# A nanobody interface on a putative ArsR family regulator

A single cysteine sits among the mostly charged and polar side chains of the site examined here. The site spans helices, strand and loops of a putative ArsR family transcriptional regulator from Pseudomonadota, and the binder is a 122-residue nanobody. All structures and changes in binding described below are computational predictions, and none has been confirmed by measurement.

Target sequence: MTVQLLGSIRQLFGEAGLDKLIDQRSVETRANYLAALKPMKGLKARLTKLAEIRSAEGYMAELQKDGRDWLLLENHCPICAAARTCQGFCRAELQLFAEIVGDEGVIVREEHVLAGARRCAYRITPAAK

Starting nanobody: QVQLQESGGGLVQAGGSLRLSCAASGTISRIYYDGWYRQAPGKEREFVATIYSSDLTSYADSVKGRFTISRDNAKNTVYLQMNSLKPEDTAVYYCAVIDAPDSDGYELYRYWGQGTQVTVSS

The two are predicted to dock like this:
Amino acid sequence: MTVQLLGSIRQLFGEAGLDKLIDQRSVETRANYLAALKPMKGLKARLTKLAEIRSAEGYMAELQKDGRDWLLLENHCPICAAARTCQGFCRAELQLFAEIVGDEGVIVREEHVLAGARRCAYRITPAAK
Amino acid sequence: QVQLQESGGGLVQAGGSLRLSCAASGTISRIYYDGWYRQAPGKEREFVATIYSSDLTSYADSVKGRFTISRDNAKNTVYLQMNSLKPEDTAVYYCAVIDAPDSDGYELYRYWGQGTQVTVSS
Repeated sequence: MTVQLLGSIRQLFGEAGLDKLIDQRSVETRANYLAALKPMKGLKARLTKLAEIRSAEGYMAELQKDGRDWLLLENHCPICAAARTCQGFCRAELQLFAEIVGDEGVIVREEHVLAGARRCAYRITPAAK
Repeated sequence: QVQLQESGGGLVQAGGSLRLSCAASGTISRIYYDGWYRQAPGKEREFVATIYSSDLTSYADSVKGRFTISRDNAKNTVYLQMNSLKPEDTAVYYCAVIDAPDSDGYELYRYWGQGTQVTVSS
């Protein structure tokens, strides 16, 4: 249903209309996430809270340590089919996560193909002090 | 590789106005949004305003109705019009852009300007 709806939006309103939808969703999501994260101090606390928020939204998120890096894993992607047909959703998600990390580190998106299942994974490398 | 230059800061009395500019130069791939942030002494950097590639805007609650973000794509410049300034608006103001060198969005690079001081006297 979600993929079919996004396809209809693209057909009726073009790529510009879909971009506007993604941006409007980003405004609302960003406001909610930043409000919830405001009392969290430090990178670990913010990433831990972010994983909680993402899990509540159905992403089955968890935070792991990998050497000096953090891995934010999303074991279920409720928008996975939409992400395949609209790269804008993937970019908007990474943009928000990059803002949450801020100047405390660098975030990149990884794909894990080894298990044959698709999940979203983000690697956060803390900034040197 | 993107370089950002802020300008337009200064000293202004409460109730006054300033217009900040952020000019981008260098190799610009795909800018997804531009934003303004500020940092007062002894405080963490906080969000002020952003404008998306679709021209949708978003503002922090503390500045809504007083600040307006806008963009001139021909000049690669983003503006922050600040009206009805309060002493609480005193801070170093930073612009930021997010550039994505690949179409799949696996990496995003966040660039910061060096900042411009805004001081609002009572």

Numbering runs sequentially along each chain and follows no antibody scheme. Every mutation is made in the nanobody, and each variant is built on and compared with the incumbent, the best design so far.

## The CDR1 and CDR2 loops

The starting design has no reliably modelled binding position, so its residues have no assignable contacts. The first variant combines Y33S in CDR1 with S53D and S58G in CDR2. Its predicted binding seems weaker than the incumbent's. It too lacks a reliable position, leaving no contacts to explain the decline.

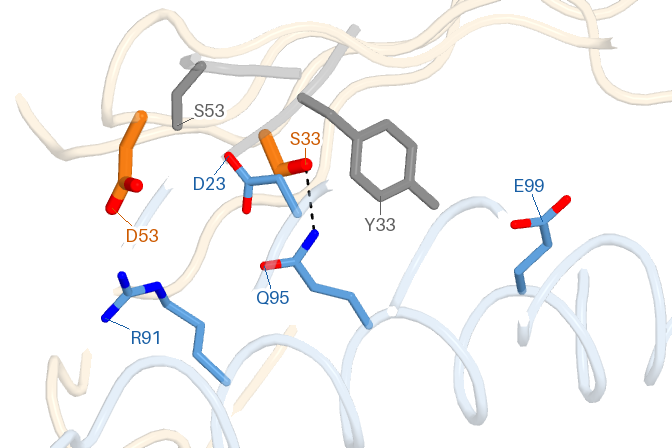
Y33S and S53D near target D23, R91, Q95 and E99, with old side chains gray, new ones orange and target residues blue. Here and below, any dashes link polar atoms that lie close in one sampled model; a bond that most other predictions lack is treated as absent in the text.

S53T adds a methyl group to a CDR2 serine with no known partner. In a word, the prediction is neutral. The placement remains uncertain, and the starting design stays.

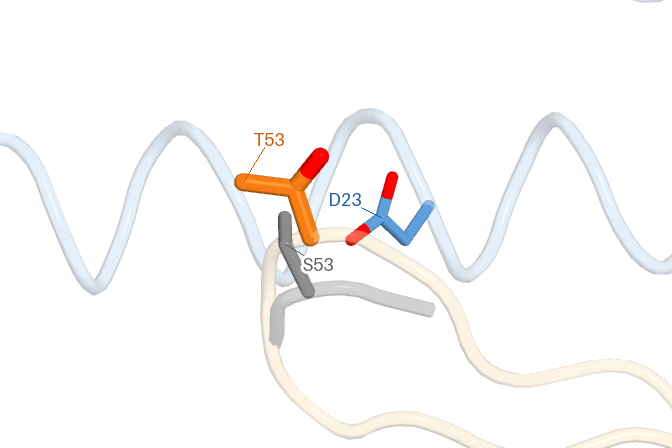
S53T with target D23.

L56I exchanges a CDR2 leucine, also without assignable contacts, for its isomer. Carrying it, the nanobody is predicted to be a far stronger binder, and this variant becomes the incumbent. A defined complex emerges, with I56 resting against target K20 and D23. Isoleucine branches at the β-carbon, next to the backbone, which may stiffen the loop or fit this helix more closely.

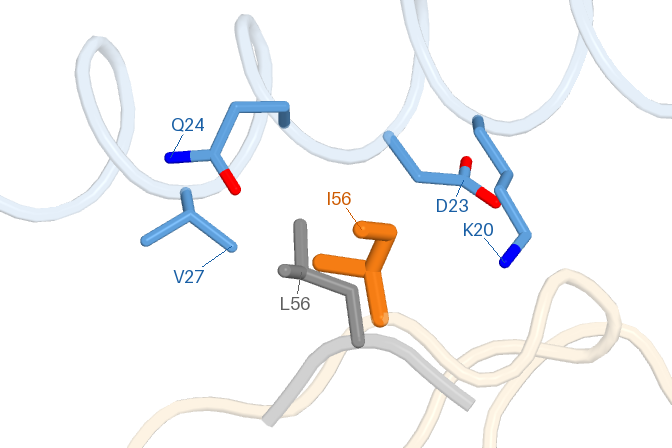
L56I with target K20, D23, Q24 and V27.

Y32L, Y52N and I56L come together. In the incumbent, Y32 hydrogen-bonds to target D23 and lies against R91 and Q95, Y52 covers target D23, S26 and V27, and I56 meets target K20 and D23. The combination appears highly detrimental to predicted binding, and the defined complex is lost. Removing two aromatic rings could be responsible, but restoring leucine 56 might suffice alone.

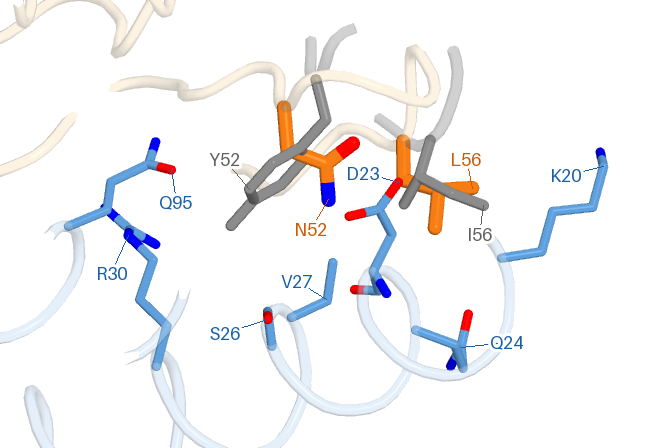
Y52N and I56L with target K20, D23, Q24, S26, V27, R30 and Q95.

The next variant carries Y33R, S58A and E107K. Beforehand, Y33 lies against target Q95, S58 against target V27, and E107 in CDR3 grazes target L94. Against the target, the trio makes for a better binder in the model, and all three mutations are carried forward. R33 keeps the Q95 contact, adds a hydrogen bond to it and forms a salt bridge with target E99, although it approaches the like charge of target R30. A58 offers target V27 a nonpolar partner, and K107 reaches target V108. The salt bridge is a plausible contributor, but no mutation can be credited separately.

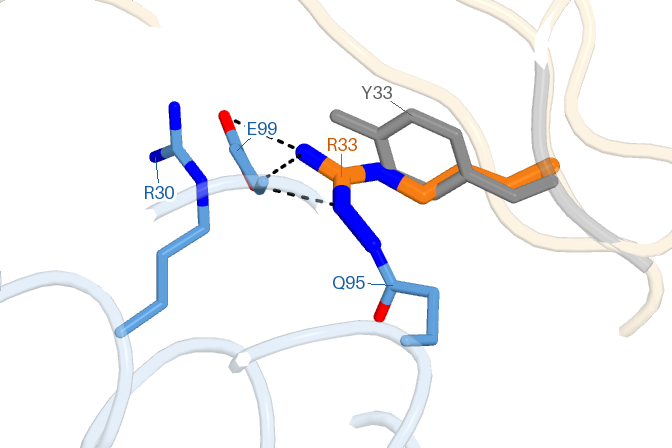
Y33R with target R30, Q95 and E99.

## CDR3 and the target strand

Y106N replaces a CDR3 tyrosine that makes a backbone-to-backbone hydrogen bond with target R109 and lies against R109 and H112. It is predicted to be neutral and is not kept. N106 retains the backbone pairing and adds a hydrogen bond to R109, but leaves H112. Elsewhere, nanobody E44 gains a salt bridge with target K41, while I56 loses a contact the incumbent makes with target Q24. These changes may offset one another.

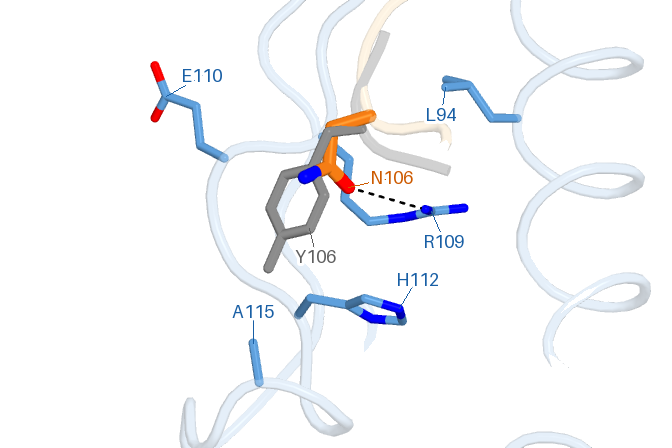
Y106N with target L94, R109, E110, H112 and A115.

Y106S shrinks the same tyrosine, the partner of target R109 and H112, still further. Predicted binding seems level with the incumbent, which stays. S106 only brushes target L94 and R109, the backbone pairing disappears, and nanobody K107 leaves target V108. The contacts do not explain why these losses cost so little.

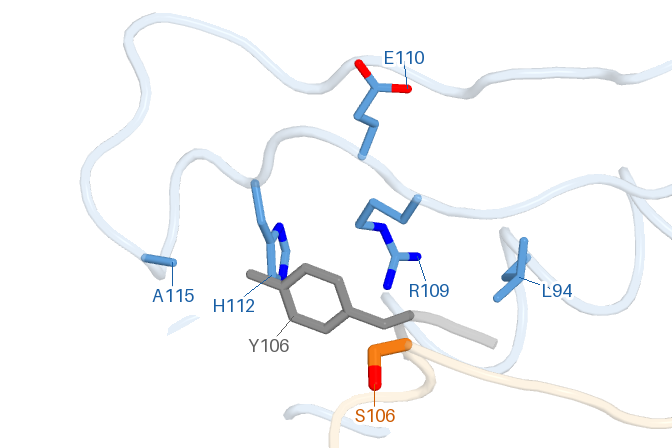
Y106S with target L94, R109, E110, H112 and A115.

D104E lengthens a CDR3 aspartate that makes only glancing contact with target Q87, R109 and H112. The computed verdict is neutral, and the mutation is set aside. E104 forms a backbone hydrogen bond to target H112, which apparently adds little at this peripheral position.

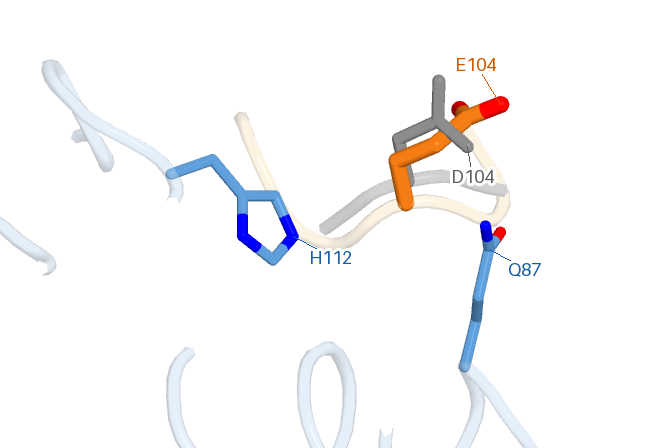
D104E with target Q87 and H112.

Y106F removes just the hydroxyl from the ring lying on target R109 and H112. The variant is expected to bind no differently from the incumbent and is not adopted. F106 preserves both contacts and the backbone pairing, suggesting that the hydroxyl is dispensable.

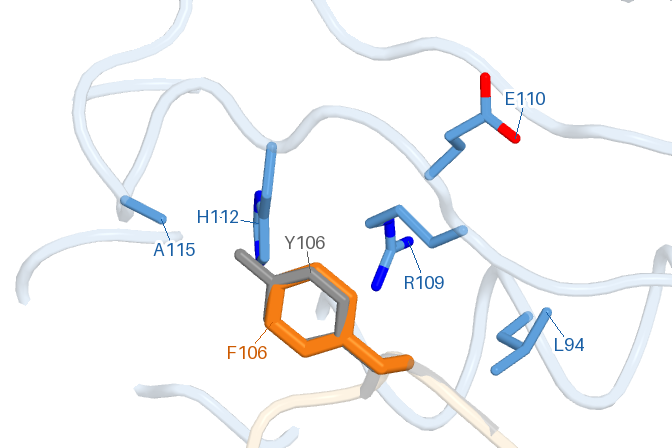
Y106F with target L94, R109, E110, H112 and A115.

## Loop contacts across helices and strand

Y32L, S54E and G105R alter all three CDRs. Y32 bonds to target D23 and contacts R91 and Q95; S54 nestles against target D19, K20 and D23, hydrogen-bonding to D23; and G105 makes a backbone hydrogen bond to target R109. The set appears strongly detrimental in the prediction, with no dependable complex remaining. A glutamate beside two target aspartates could bring both crowding and repulsion, though the other mutations may share the blame.

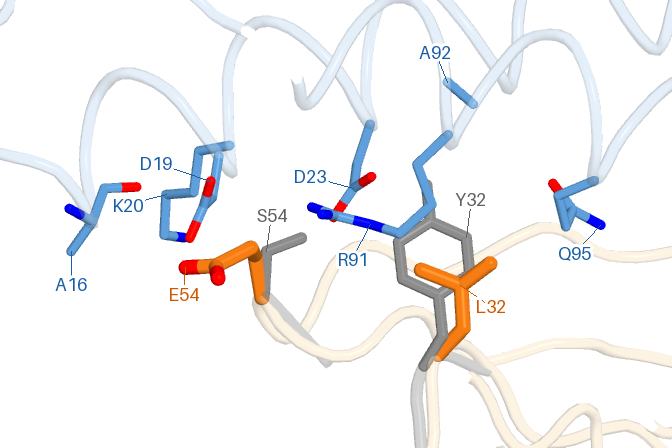
Y32L and S54E, laid onto the earlier design's pose, with target A16, D19, K20, D23, R91, A92 and Q95.

I56V, S103A and D104S each trim a side chain. I56 touches target K20, D23 and Q24, whereas S103 merely skims target Q87 and R91, and D104 target Q87, R109 and H112. Together they make for an unchanged binder in the model, so the incumbent stands. V56 keeps K20 and D23, A103 has no lasting partner, and S104 just reaches H112. Valine is also β-branched, consistent with that shape mattering at position 56.

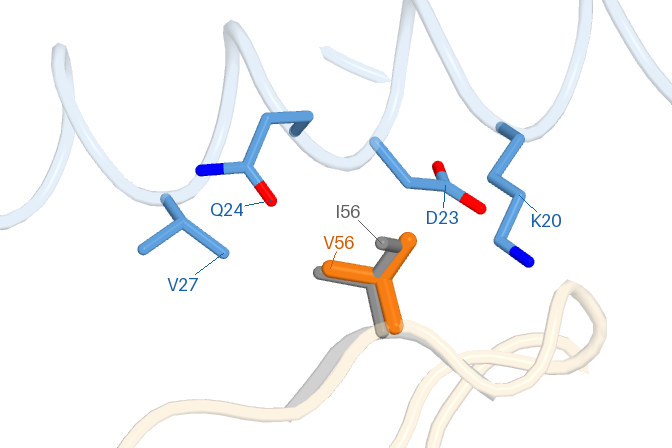
I56V with target K20, D23, Q24 and V27.

S29F puts an aromatic ring on a CDR1 residue with no persistent target contact. It is predicted to be beneficial and joins the incumbent. F29 has no steady partner either, but the interface shifts. Nanobody S103 gains a backbone hydrogen bond to target R91, and nanobody L108 and R110 settle against target A98. Meanwhile Y32 gives up target D23 and Q95, and K107 leaves target V108. The effect is presumably indirect, perhaps through the conformation of the loops.

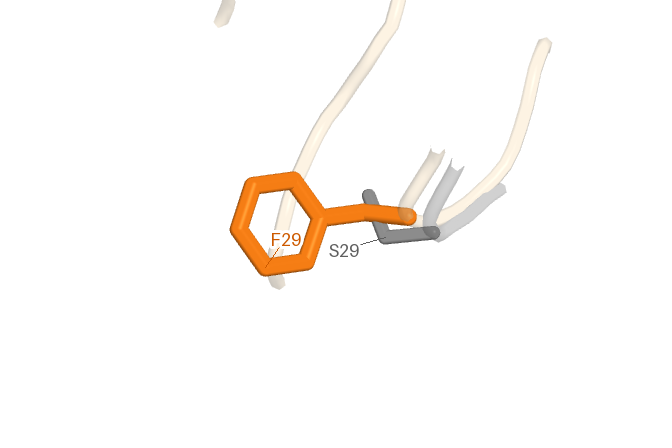
S29F, with no target residue close enough to be drawn.

I56L, A58S and Y106T replace the partners of target K20, D23 and Q24, of target V27, and of target R109 and H112, respectively. Predicted binding seems far weaker than the incumbent's. L56 trades K20 for V27, S58 stays on V27, and T106 loses the backbone pairing, only grazing target L94, V108 and R109. The recently gained contacts of nanobody S103, L108 and R110 also vanish. Leucine 56 again accompanies a poor prediction, although its share cannot be separated here.

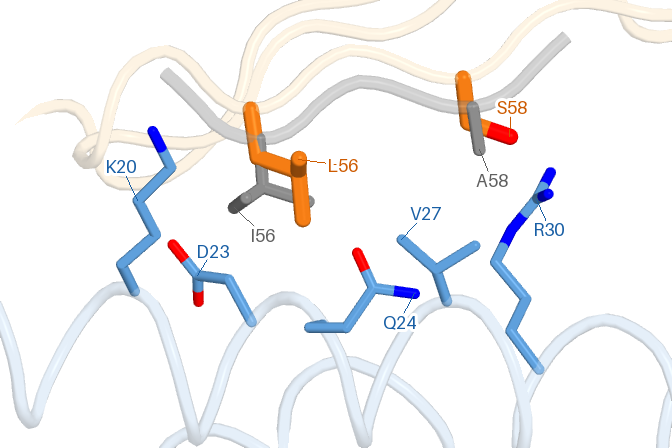
I56L and A58S with target K20, D23, Q24, V27 and R30.

I98A cuts back a CDR3 isoleucine that rests on target Q95. The computed verdict is much worse, and the nanobody can no longer be placed reliably. One contact seems too little to explain so large a loss, so I98 may also support the shape of CDR3.

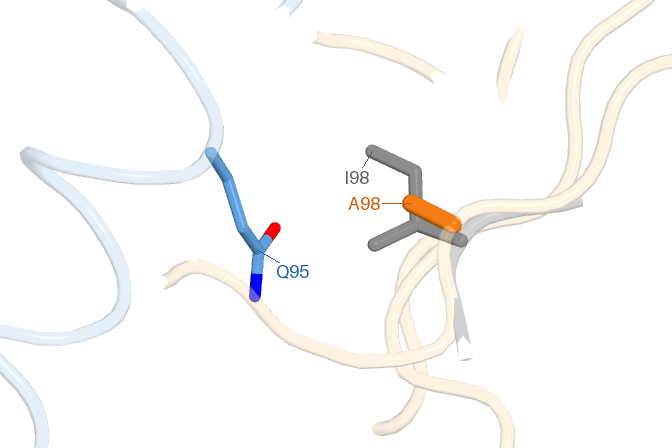
I98A, laid onto the earlier design's pose, with target Q95.

G105V adds a side chain to the glycine whose backbone bonds to target R109. The variant is expected to bind about as well as the incumbent and is not retained. V105 keeps that bond and fits against target Q87, R91 and the cysteine, C90, while nanobody K107 regains target V108. However, nanobody S103 loses its bond to target R91 and R110 leaves target A98, so the added packing may be cancelled by loop rearrangement.

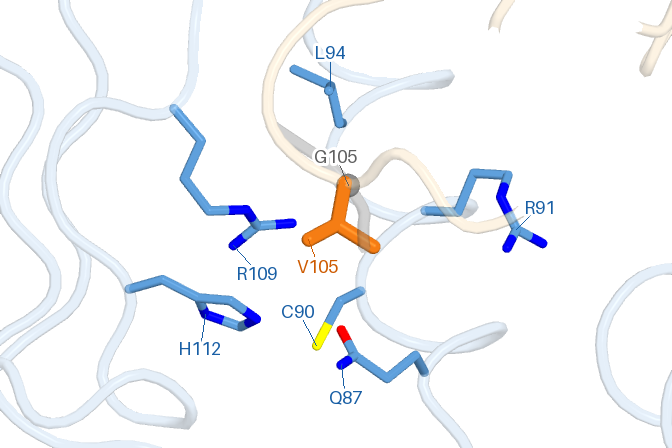
G105V with target Q87, C90, R91, L94, R109 and H112.

## Around target D23 and R109

Y32I, Y52F and S54N are made together. Y32 now lies on target R91, Y52 on target D23, S26 and V27, and S54 against target D19, K20 and D23, with its hydrogen bond to D23. The combination appears severely detrimental to modelled binding, and no well-defined complex results. Each mutation removes a hydroxyl and two also change the side chain's shape, so this variant cannot single out a cause.

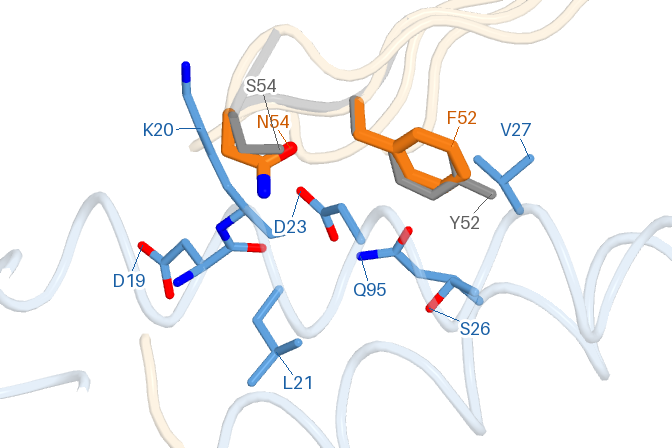
Y52F and S54N, laid onto the earlier design's pose, with target D19, K20, L21, D23, S26, V27 and Q95.

Y106S is tried again, now alongside F29, where the tyrosine still pairs with target R109 and contacts H112. This time it makes for a worse binder in the model and is rejected. S106 again only brushes target L94 and R109. Nanobody Y32 and R33 gain contact with target Q95, but S103, L108 and R110 lose their holds on target R91 and A98. The CDR3 arrangement that arrives with F29 may depend on Y106, which would explain why the same mutation was neutral earlier.

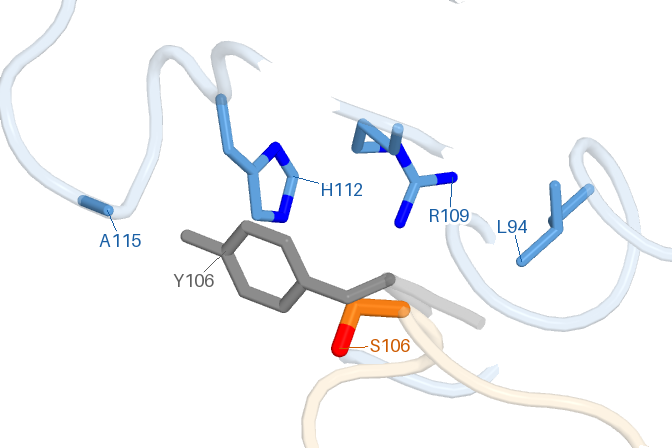
Y106S with target L94, R109, H112 and A115.

S54N alone enlarges the serine that sits against target D19, K20 and D23 and hydrogen-bonds to D23. It is predicted to be highly detrimental, and the complex loses its definition. Asparagine can also donate hydrogen bonds, so size or geometry is the likelier problem. This mutation could by itself account for the outcome of the triple variant containing it, and crowding would fit the result with S54E too.

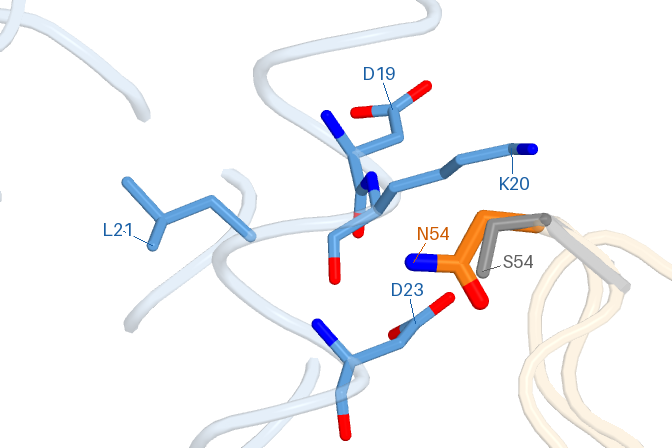
S54N, laid onto the earlier design's pose, with target D19, K20, L21 and D23.

## The assembled interface

The best design carries S29F, Y33R, L56I, S58A and E107K. It is predicted to bind far better than the start, although its modelled interface is only moderately certain.

Final nanobody: QVQLQESGGGLVQAGGSLRLSCAASGTIFRIYRDGWYRQAPGKEREFVATIYSSDITAYADSVKGRFTISRDNAKNTVYLQMNSLKPEDTAVYYCAVIDAPDSDGYKLYRYWGQGTQVTVSS

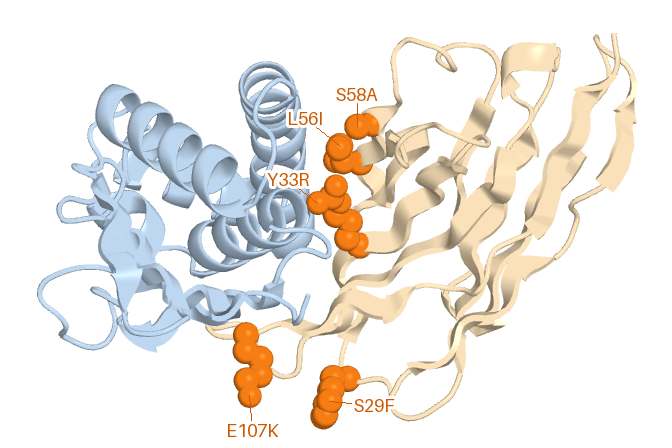
The final complex, with the target pale blue, the nanobody pale orange and side chains that differ from the start as orange spheres.

## What the target wants from a binder

On the target helix running from D19 to R30, the predictions favor a small serine at nanobody position 54, bonded to target D23, and a β-branched isoleucine or valine at 56. Nanobody Y52 and A58 cover target V27. Against the target helix bearing R91, Q95 and E99, they favor the hydrophobic bulk of nanobody I98, with Y32 on R91 and R33 paired with E99. Positions 32, 33, 52 and 58 were changed only in combinations, so their preferences are less secure.

At target R109, the favored arrangement is backbone hydrogen bonding from nanobody positions 105 and 106, with an aromatic ring at 106 and F29 helping from outside the interface. Positions 103 and 104 appear more permissive. The framework also contributes contacts, untested by mutation: nanobody Y37 with target E99, F47 with target R30, and R45 and W112 with target D103.

The predictions argue against enlarging residue 54, returning to leucine at 56, truncating I98, or placing serine at 106 once F29 is present.